Biochemist: The target is an antibiotic biosynthesis monooxygenase from Dyadobacter: MEPQPDNQIAFISKYLIPAASKAPFLERQQIAAAFIRKLDGLISSHAYERVTETGDTEYITIATWVSEESVGNAREAVNAENQRTGFNRAEMLQKLNIKMEPGLFREDRG

The starting nanobody, numbered sequentially like the target, is: QVQLVESGGGLVQAGGSLRLSCAASGFDFEDNMMGWYRQAPGKQRELVAAIMRSGKPHYADFVKGRFTISRGNAKNTVYLQMNSLSVEDTAVYYCATNVFPPGSIDARLYWGQGTQVTVSS

Backbone model:
Amino acid sequence: MEPQPDNQIAFISKYLIPAASKAPFLERQQIAAAFIRKLDGLISSHAYERVTETGDTEYITIATWVSEESVGNAREAVNAENQRTGFNRAEMLQKLNIKMEPGLFREDRG
Amino acid sequence: QVQLVESGGGLVQAGGSLRLSCAASGFDFEDNMMGWYRQAPGKQRELVAAIMRSGKPHYADFVKGRFTISRGNAKNTVYLQMNSLSVEDTAVYYCATNVFPPGSIDARLYWGQGTQVTVSS
């Protein structure tokens, strides 16, 4: 398998958040943002939202990284920090009834 | 307030060299990634090189070893040494950094005004 060139990588996550779960979700997102800004390779991070007809919030995060290696290092660092603090993201999402779709995307160079 | 001021651009013959500088202020320089982007006429702005807070560099594939990014922490300055320039390197070069606004989950890129690099054949 040919090695891929170093390109910017977007880590995009889509969440569907019940109205009652929005405040605790956003509180956790502030903690996550504070941590990831300490990590090498983060180019930018943005969050977008809209409220659906049922009152749920669709929430999208887009974090752009310099390389696939930096995304991998960041994932490892986040996992280690979650272990250290006793935070279980999957458990939180389940308890709050939040659906999440994560994905890694390469820049479309044409 | 974040301020980025690029310098060192100009006209150079193909095969030549230029060194770009970016003076930075308004944020903790040593704790932030610094980068160089460029925008050629009719093209989207693209990453050229980044230097991480750890000092590790990253280069776009088109650089092919011709450019070197470095940082001088004593002067709050990031540099781009560009060698073996070709006409395809003609662009406005922008210094950039990311900074988290207080209380925000967004990391926003801040740009300088840019410096023109023109490579003649």
């Amino acid at each position: 398998m040919e090695p891929q060139p170093d390109n910017q990588i977007a880590f995009i996550s889509k969440y569907l958040i019940p109205a009652a779960s929005k405040a605790p979700f956003l509180e956790r997102q502030q903690i996550a943002a504070a941590f990831i800004r300490k990590l090498d390779g983060l180019i930018s991070s943005h969050a977008y939202e809209r409220v659906t007809e049922t009152g749920d919030t669709e929430y999208i995060t887009i974090a752009t990284w310099v390389s696939e290696e930096s995304v991998g290092n960041a994932r490892e660092a986040v996992n280690a920090e979650n272990q250290r603090t006793g935070f279980n993201r999957a458990e939180m999402l389940q308890k709050l009834n939040i659906k999440m779709e994560p994905g890694l995307f390469r820049e479309d160079r044409g | 307030q974040v301020q980025l001021v690029e310098s060192g651009g100009g006209l150079v013959q193909a095969g030549g060299s230029l060194r770009l500088s970016c003076a930075a202020s308004g944020f903790d320089f040593e704790d932030n990634m610094m980068g160089w982007y460029r925008q050629a006429p009719g093209k989207q702005r693209e990453l050229v090189a980044a230097i991480m807070r750890s000092g590790k560099p990253h280069y776009a594939d088109f650089v092919k070893g011709r450019f070197t990014i470095s940082r001088g922490n004593a002067k709050n300055t990031v540099y781009l040494q560009m060698n073996s320039l070709s006409v395809e390197d003609t662009a406005v070069y922008y210094c950039a950094t990311n900074v988290f606004p207080p209380g925000s989950i967004d990391a926003r890129l801040y740009w300088g005004q840019g410096t023109q690099v023109t490579v003649s054949s």

Every structure, and every verdict on whether binding rises, falls or holds, is computed rather than measured.

In the first round, how does Ser54Trp in the binder's CDR2 change affinity?

Structural biologist: It probably lowers it. Ser54 hydrogen-bonds to the target's Asp40, and with tryptophan the binder has no reliable predicted placement. The large ring may not fit against that target loop.

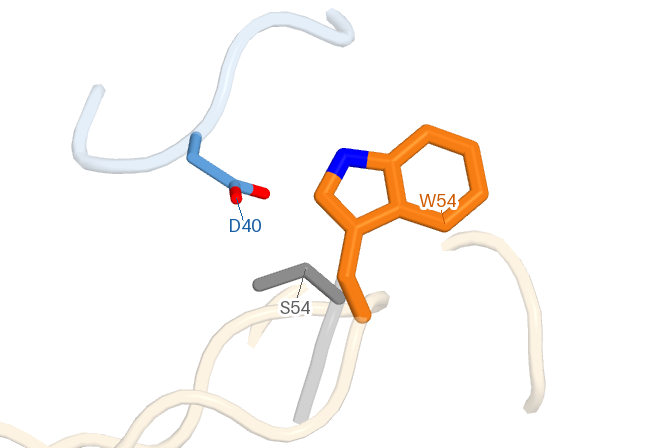
Ser54Trp is shown beside Asp40, with the old side chain gray, the new one orange and target residues blue. Only one of the repeated predictions is pictured each time, with dashes for its possible hydrogen bonds; the text follows the consensus of the predictions, so the two can differ.

Biochemist: Does the nanobody bind better with Ser54Thr?

Structural biologist: No, it is predicted to bind about the same, so the incumbent, our best design so far, stays. Threonine only grazes the target's Asp40, losing the hydrogen bond. Other contacts come and go, and may compensate.

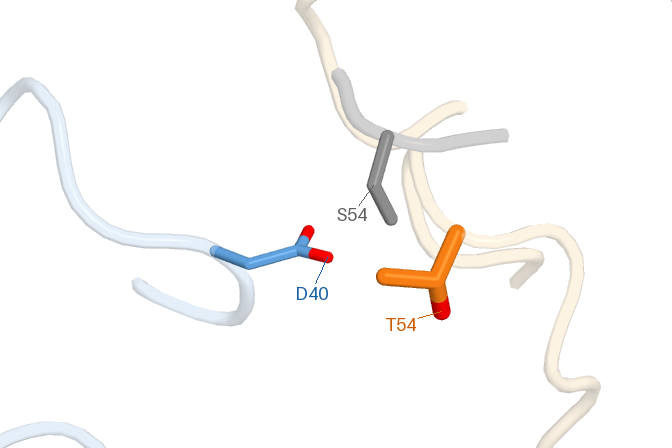
Ser54Thr is shown beside the target's Asp40.

Biochemist: Is binding preserved, improved or reduced following Met33Trp in CDR1?

Structural biologist: Preserved, by prediction, and methionine stays. Both residues rest against the target's Ile43. Tryptophan adds hydrogen bonds to the backbone of Leu42 and Ile43, without evident benefit.

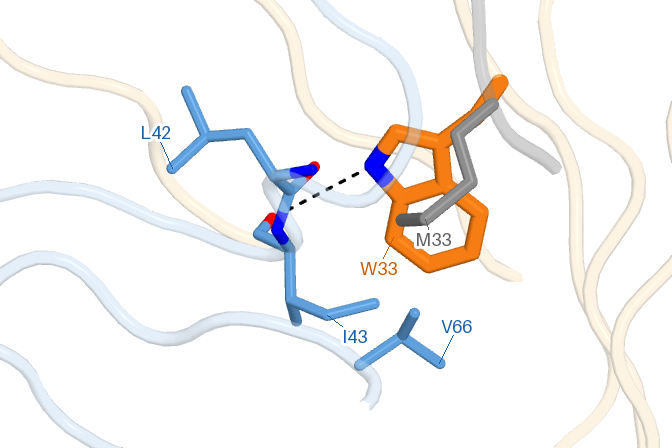
Met33Trp is shown with the target's Leu42, Ile43 and Val66.

Biochemist: Would Asp106Pro in CDR3 make a stronger or weaker candidate?

Structural biologist: Neither; it is modelled as equivalent and is not kept. Aspartate hydrogen-bonds to the target's Ala47 backbone, whereas proline just brushes Ser45, suggesting that bond is worth little.

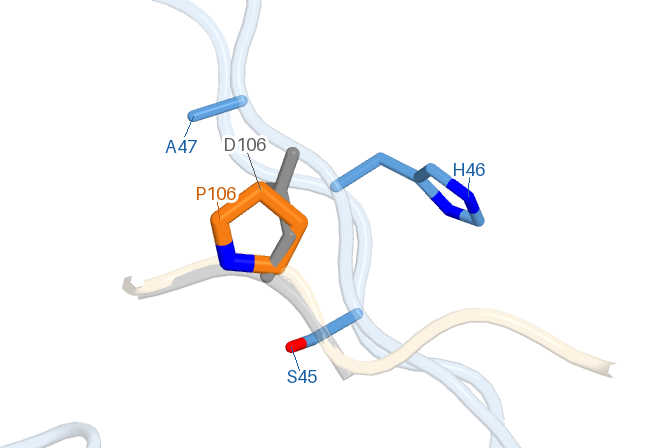
Asp106Pro is shown with the target's Ser45, His46 and Ala47.

Biochemist: How does Met33Leu + Ala107Leu change affinity?

Structural biologist: It raises predicted affinity, giving a new incumbent. In CDR3, Leu107 keeps alanine's backbone pairing with the target's Ser45 and its packing on Ser44 and Ser45, while reaching Leu42 and adding another hydrogen bond to Ser45. Leu33 leaves the target's Ile43 and only skims Leu42 and Val66. The larger side chain at 107 may cover more surface, but neither mutation can be credited alone.

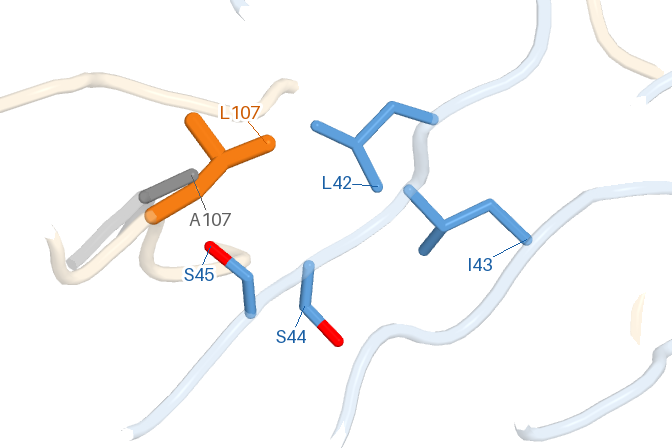
Ala107Leu is shown with the target's Leu42, Ile43, Ser44 and Ser45.

Biochemist: Does that design bind better with Leu33Ile?

Structural biologist: No, the prediction is far worse, with no dependable binding geometry, so leucine stays. Its faint contacts with the target's Leu42 and Val66 don't explain this. Unlike methionine, tryptophan and leucine, isoleucine branches next to the backbone, which might disturb the binder's own packing.

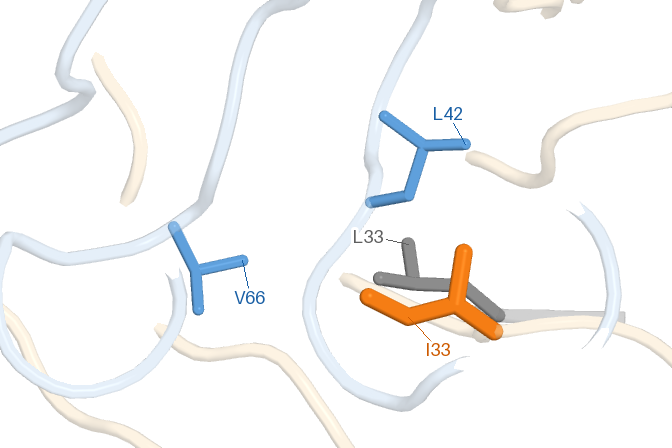
Leu33Ile is shown with the target's Leu42 and Val66.

Biochemist: Is binding preserved, improved or reduced after Pro102Glu in CDR3?

Structural biologist: It is expected to be preserved, and the incumbent stands. Neither residue makes lasting contact with the target.

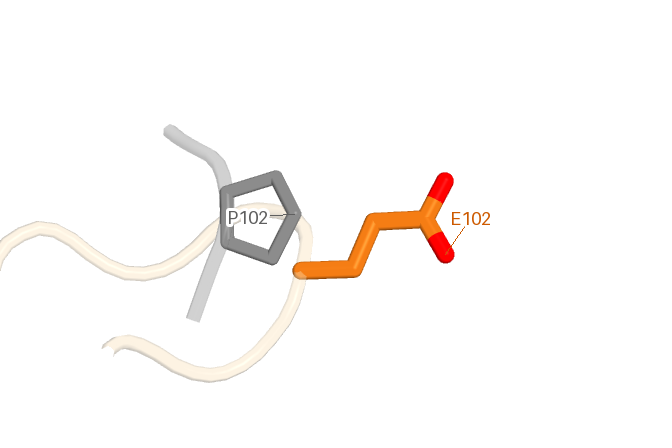
Pro102Glu is shown with no target residue near enough to draw.

Biochemist: Would the Asp106Tyr variant be a stronger or weaker candidate?

Structural biologist: Stronger, the predictions suggest, and it becomes the incumbent. Aspartate touches the target's His46 and hydrogen-bonds to the Ala47 backbone. Tyrosine lies along Ser45, His46 and Ala47 and hydrogen-bonds to the target's Tyr59. A broad ring with a polar tip seems well suited to covering this strand and reaching beyond it.

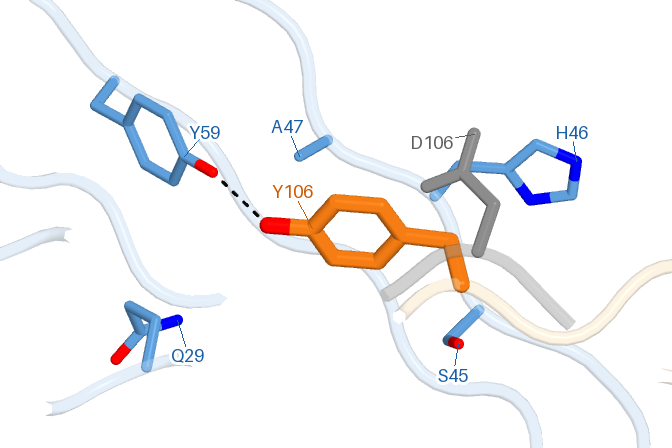
Asp106Tyr is shown with the target's Gln29, Ser45, His46, Ala47 and Tyr59.

Biochemist: What does Ser54Asp do to affinity?

Structural biologist: It sharply lowers predicted affinity and is dropped. Serine hydrogen-bonds to the target's Asp40 through both backbone and side chain. Aspartate instead puts one negative charge beside another, and repulsion probably outweighs the new hydrogen bonds from the binder's Arg53.

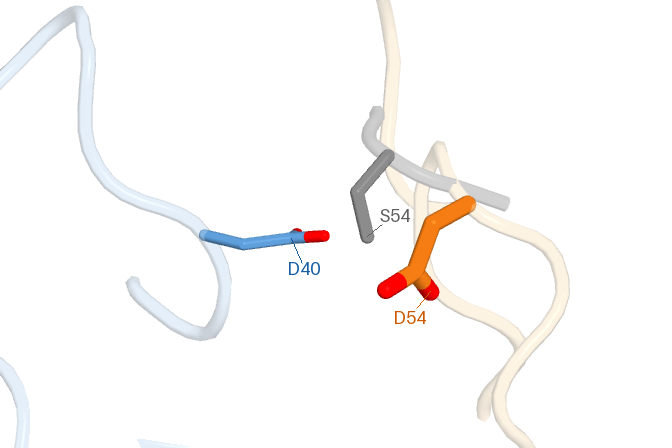
Ser54Asp is shown beside the target's Asp40.

Biochemist: Is binding better with His58Ile in CDR2?

Structural biologist: No, it is computed to be far worse. Histidine sits against the target's Val66 and hydrogen-bonds to its backbone. Isoleucine's side chain cannot form that bond and holds no steady contact, so histidine stays.

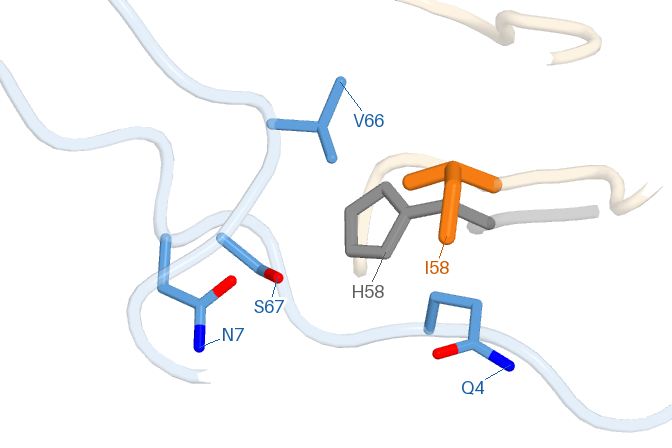
His58Ile is shown with the target's Gln4, Asn7, Val66 and Ser67.

Biochemist: Does His58Met preserve, improve or reduce binding?

Structural biologist: It greatly reduces predicted binding and is also discarded. No trustworthy complex emerges. With both nonpolar replacements faring badly, histidine's polar ring against the target's Val66 looks important.

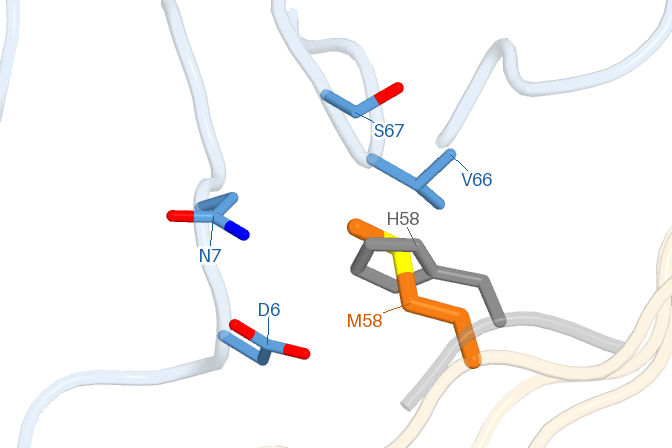
His58Met is shown with the target's Asp6, Asn7, Val66 and Ser67.

Biochemist: Would Ser54Gly give a stronger or weaker candidate?

Structural biologist: Weaker, as modelled, so serine remains. Glycine loses the hydrogen bonds to the target's Asp40 and hardly touches it. Threonine gives up that bonding without penalty, though, so glycine's flexibility or lack of a side chain may also matter.

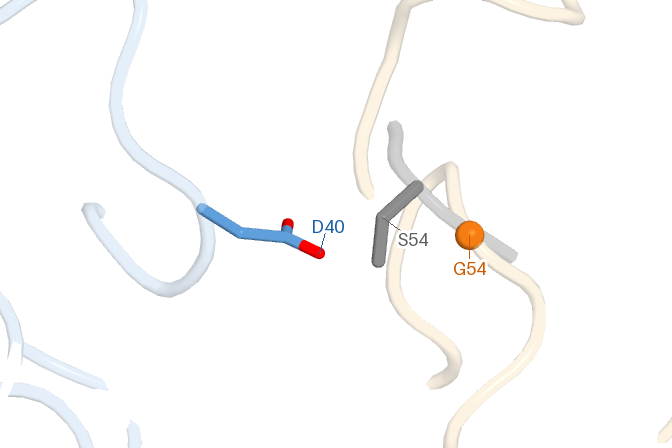
Ser54Gly is shown beside the target's Asp40.

Biochemist: How does Phe100Ala in CDR3 change affinity?

Structural biologist: It is predicted to raise it, and is carried forward. Phenylalanine packs against Arg37 on a target helix, which alanine scarcely reaches. The binder's Leu107 now meets Arg37 and leaves Ser44. Removing the ring may let the loop settle better, though the contacts alone don't establish why.

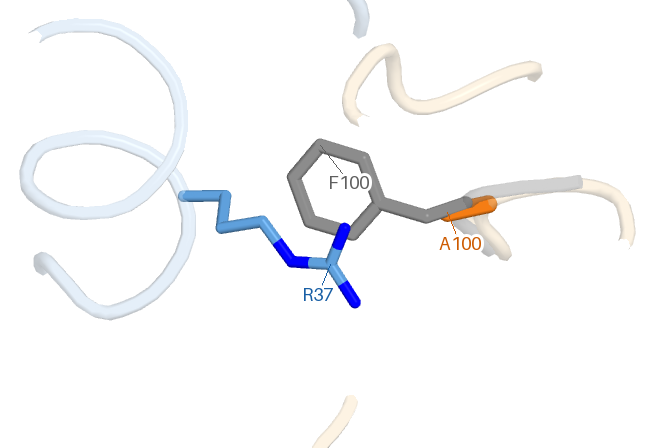
Phe100Ala is shown beside the target's Arg37.

Biochemist: Does the nanobody bind better with Leu109Gln, also in CDR3?

Structural biologist: No, far worse by prediction, so leucine stays. It nestles against the target's Ile43, while polar glutamine makes only glancing contact, probably sacrificing hydrophobic burial.

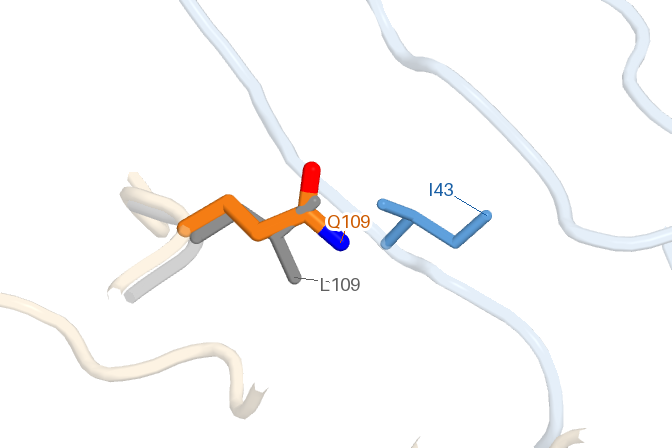
Leu109Gln is shown beside the target's Ile43.

Biochemist: Is binding preserved, improved or reduced following Tyr106Gln?

Structural biologist: Reduced, in the model, and tyrosine is retained. Glutamine packs against and hydrogen-bonds with the target's Ser45 and His46, but loses Ala47 and Tyr59. Those polar contacts apparently cannot replace the ring's coverage and reach.

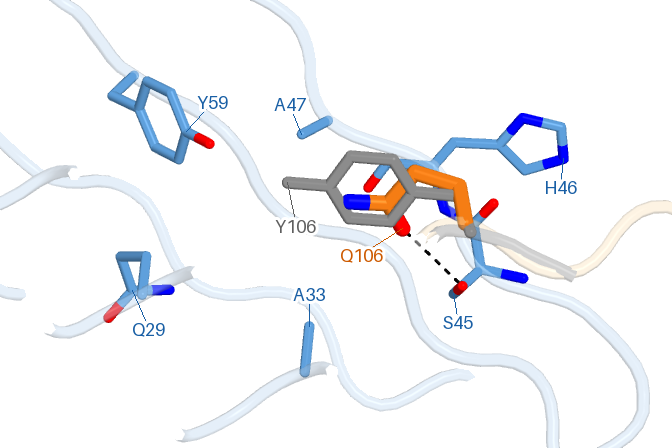
Tyr106Gln is shown with the target's Gln29, Ala33, Ser45, His46, Ala47 and Tyr59.

Biochemist: Would Ile105Val in CDR3 be stronger or weaker?

Structural biologist: It is expected to be stronger, and takes over as incumbent. Isoleucine contacts Gln30 and Ala33 on the target helix, while valine contacts Ala33 and Ala34. The shorter side chain may sit more snugly against these small residues.

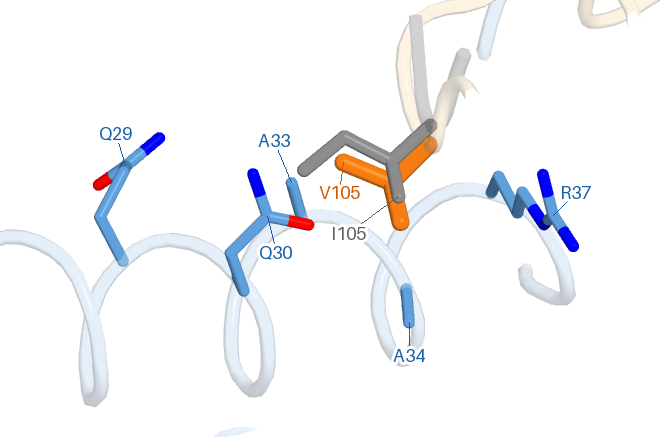
Ile105Val is shown with the target's Gln29, Gln30, Ala33, Ala34 and Arg37.

Biochemist: How does Tyr106Ala affect affinity?

Structural biologist: It lowers computed affinity and is not kept. Tyrosine by now hydrogen-bonds to the target's Gln29 and Tyr59 and packs against Ala33, Ser45, His46 and Ala47, bridging helix and strand. Alanine merely brushes Arg37 and Ser45, and seems too small to span that gap.

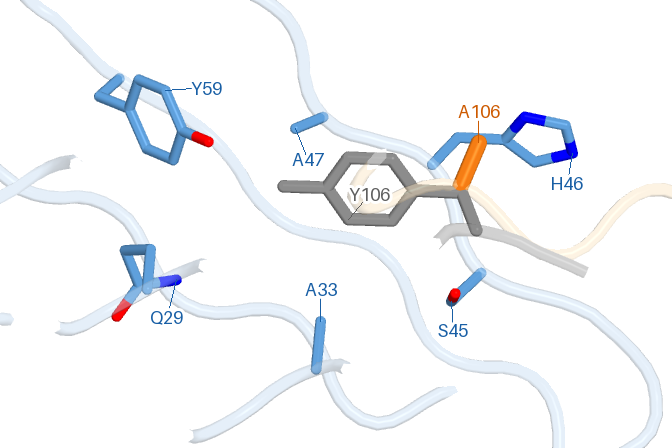
Tyr106Ala is shown with the target's Gln29, Ala33, Ser45, His46, Ala47 and Tyr59.

Biochemist: Is binding better with Asn98Arg + Tyr106Asp, both in CDR3?

Structural biologist: No, it is predicted to be far worse, with no credible bound arrangement, and the incumbent holds. This round removes both the tyrosine ring and the asparagine that hydrogen-bonds to the backbone of the target's Leu42 and Ile43. Arginine may be too long there, but the two effects cannot be separated.

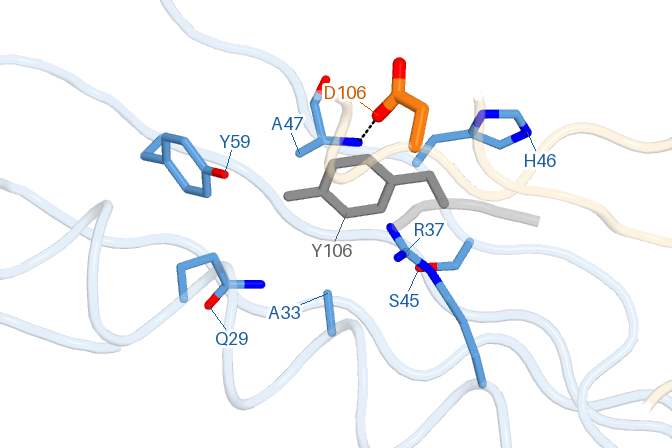
Tyr106Asp is shown with the target's Gln29, Ala33, Arg37, Ser45, His46, Ala47 and Tyr59.

Biochemist: Which design comes out best overall?

Structural biologist: The one carrying Met33Leu + Phe100Ala + Ile105Val + Asp106Tyr + Ala107Leu. It is predicted to bind far better than the start, with a confidently modelled interface. Its sequence is: QVQLVESGGGLVQAGGSLRLSCAASGFDFEDNLMGWYRQAPGKQRELVAAIMRSGKPHYADFVKGRFTISRGNAKNTVYLQMNSLSVEDTAVYYCATNVAPPGSVYLRLYWGQGTQVTVSS

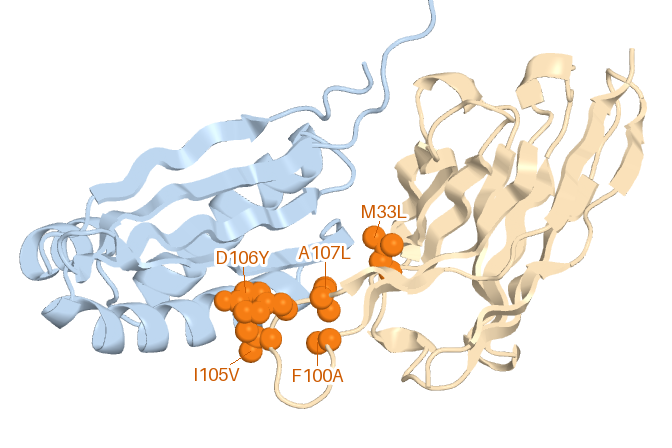
The final complex is shown with the target pale blue, the binder pale orange and side chains that differ from the start as orange spheres.

Biochemist: So what does this target want from a binder?

Structural biologist: The predictions favor a CDR3 that follows the target from Leu42 to Ala47 and reaches the adjacent helix. That means tyrosine at binder position 106 to span strand and helix, compact valine at 105 and a small residue at 100. Leu107 pairs backbones with the target's Ser45, Asn98 hydrogen-bonds to the target backbone, and hydrophobic Leu109 covers the target's Ile43.

In CDR2, they favor a small hydroxyl-bearing residue at 54 beside the target's Asp40, and histidine at 58 against its Val66. The binder's Lys56 also forms a salt bridge with the target's Glu69, though no round tests it directly.

They disfavor negative charge, great bulk or glycine at binder position 54, nonpolar replacements at 58, isoleucine at 33, polar glutamine at 109, and giving up the aromatic ring at 106.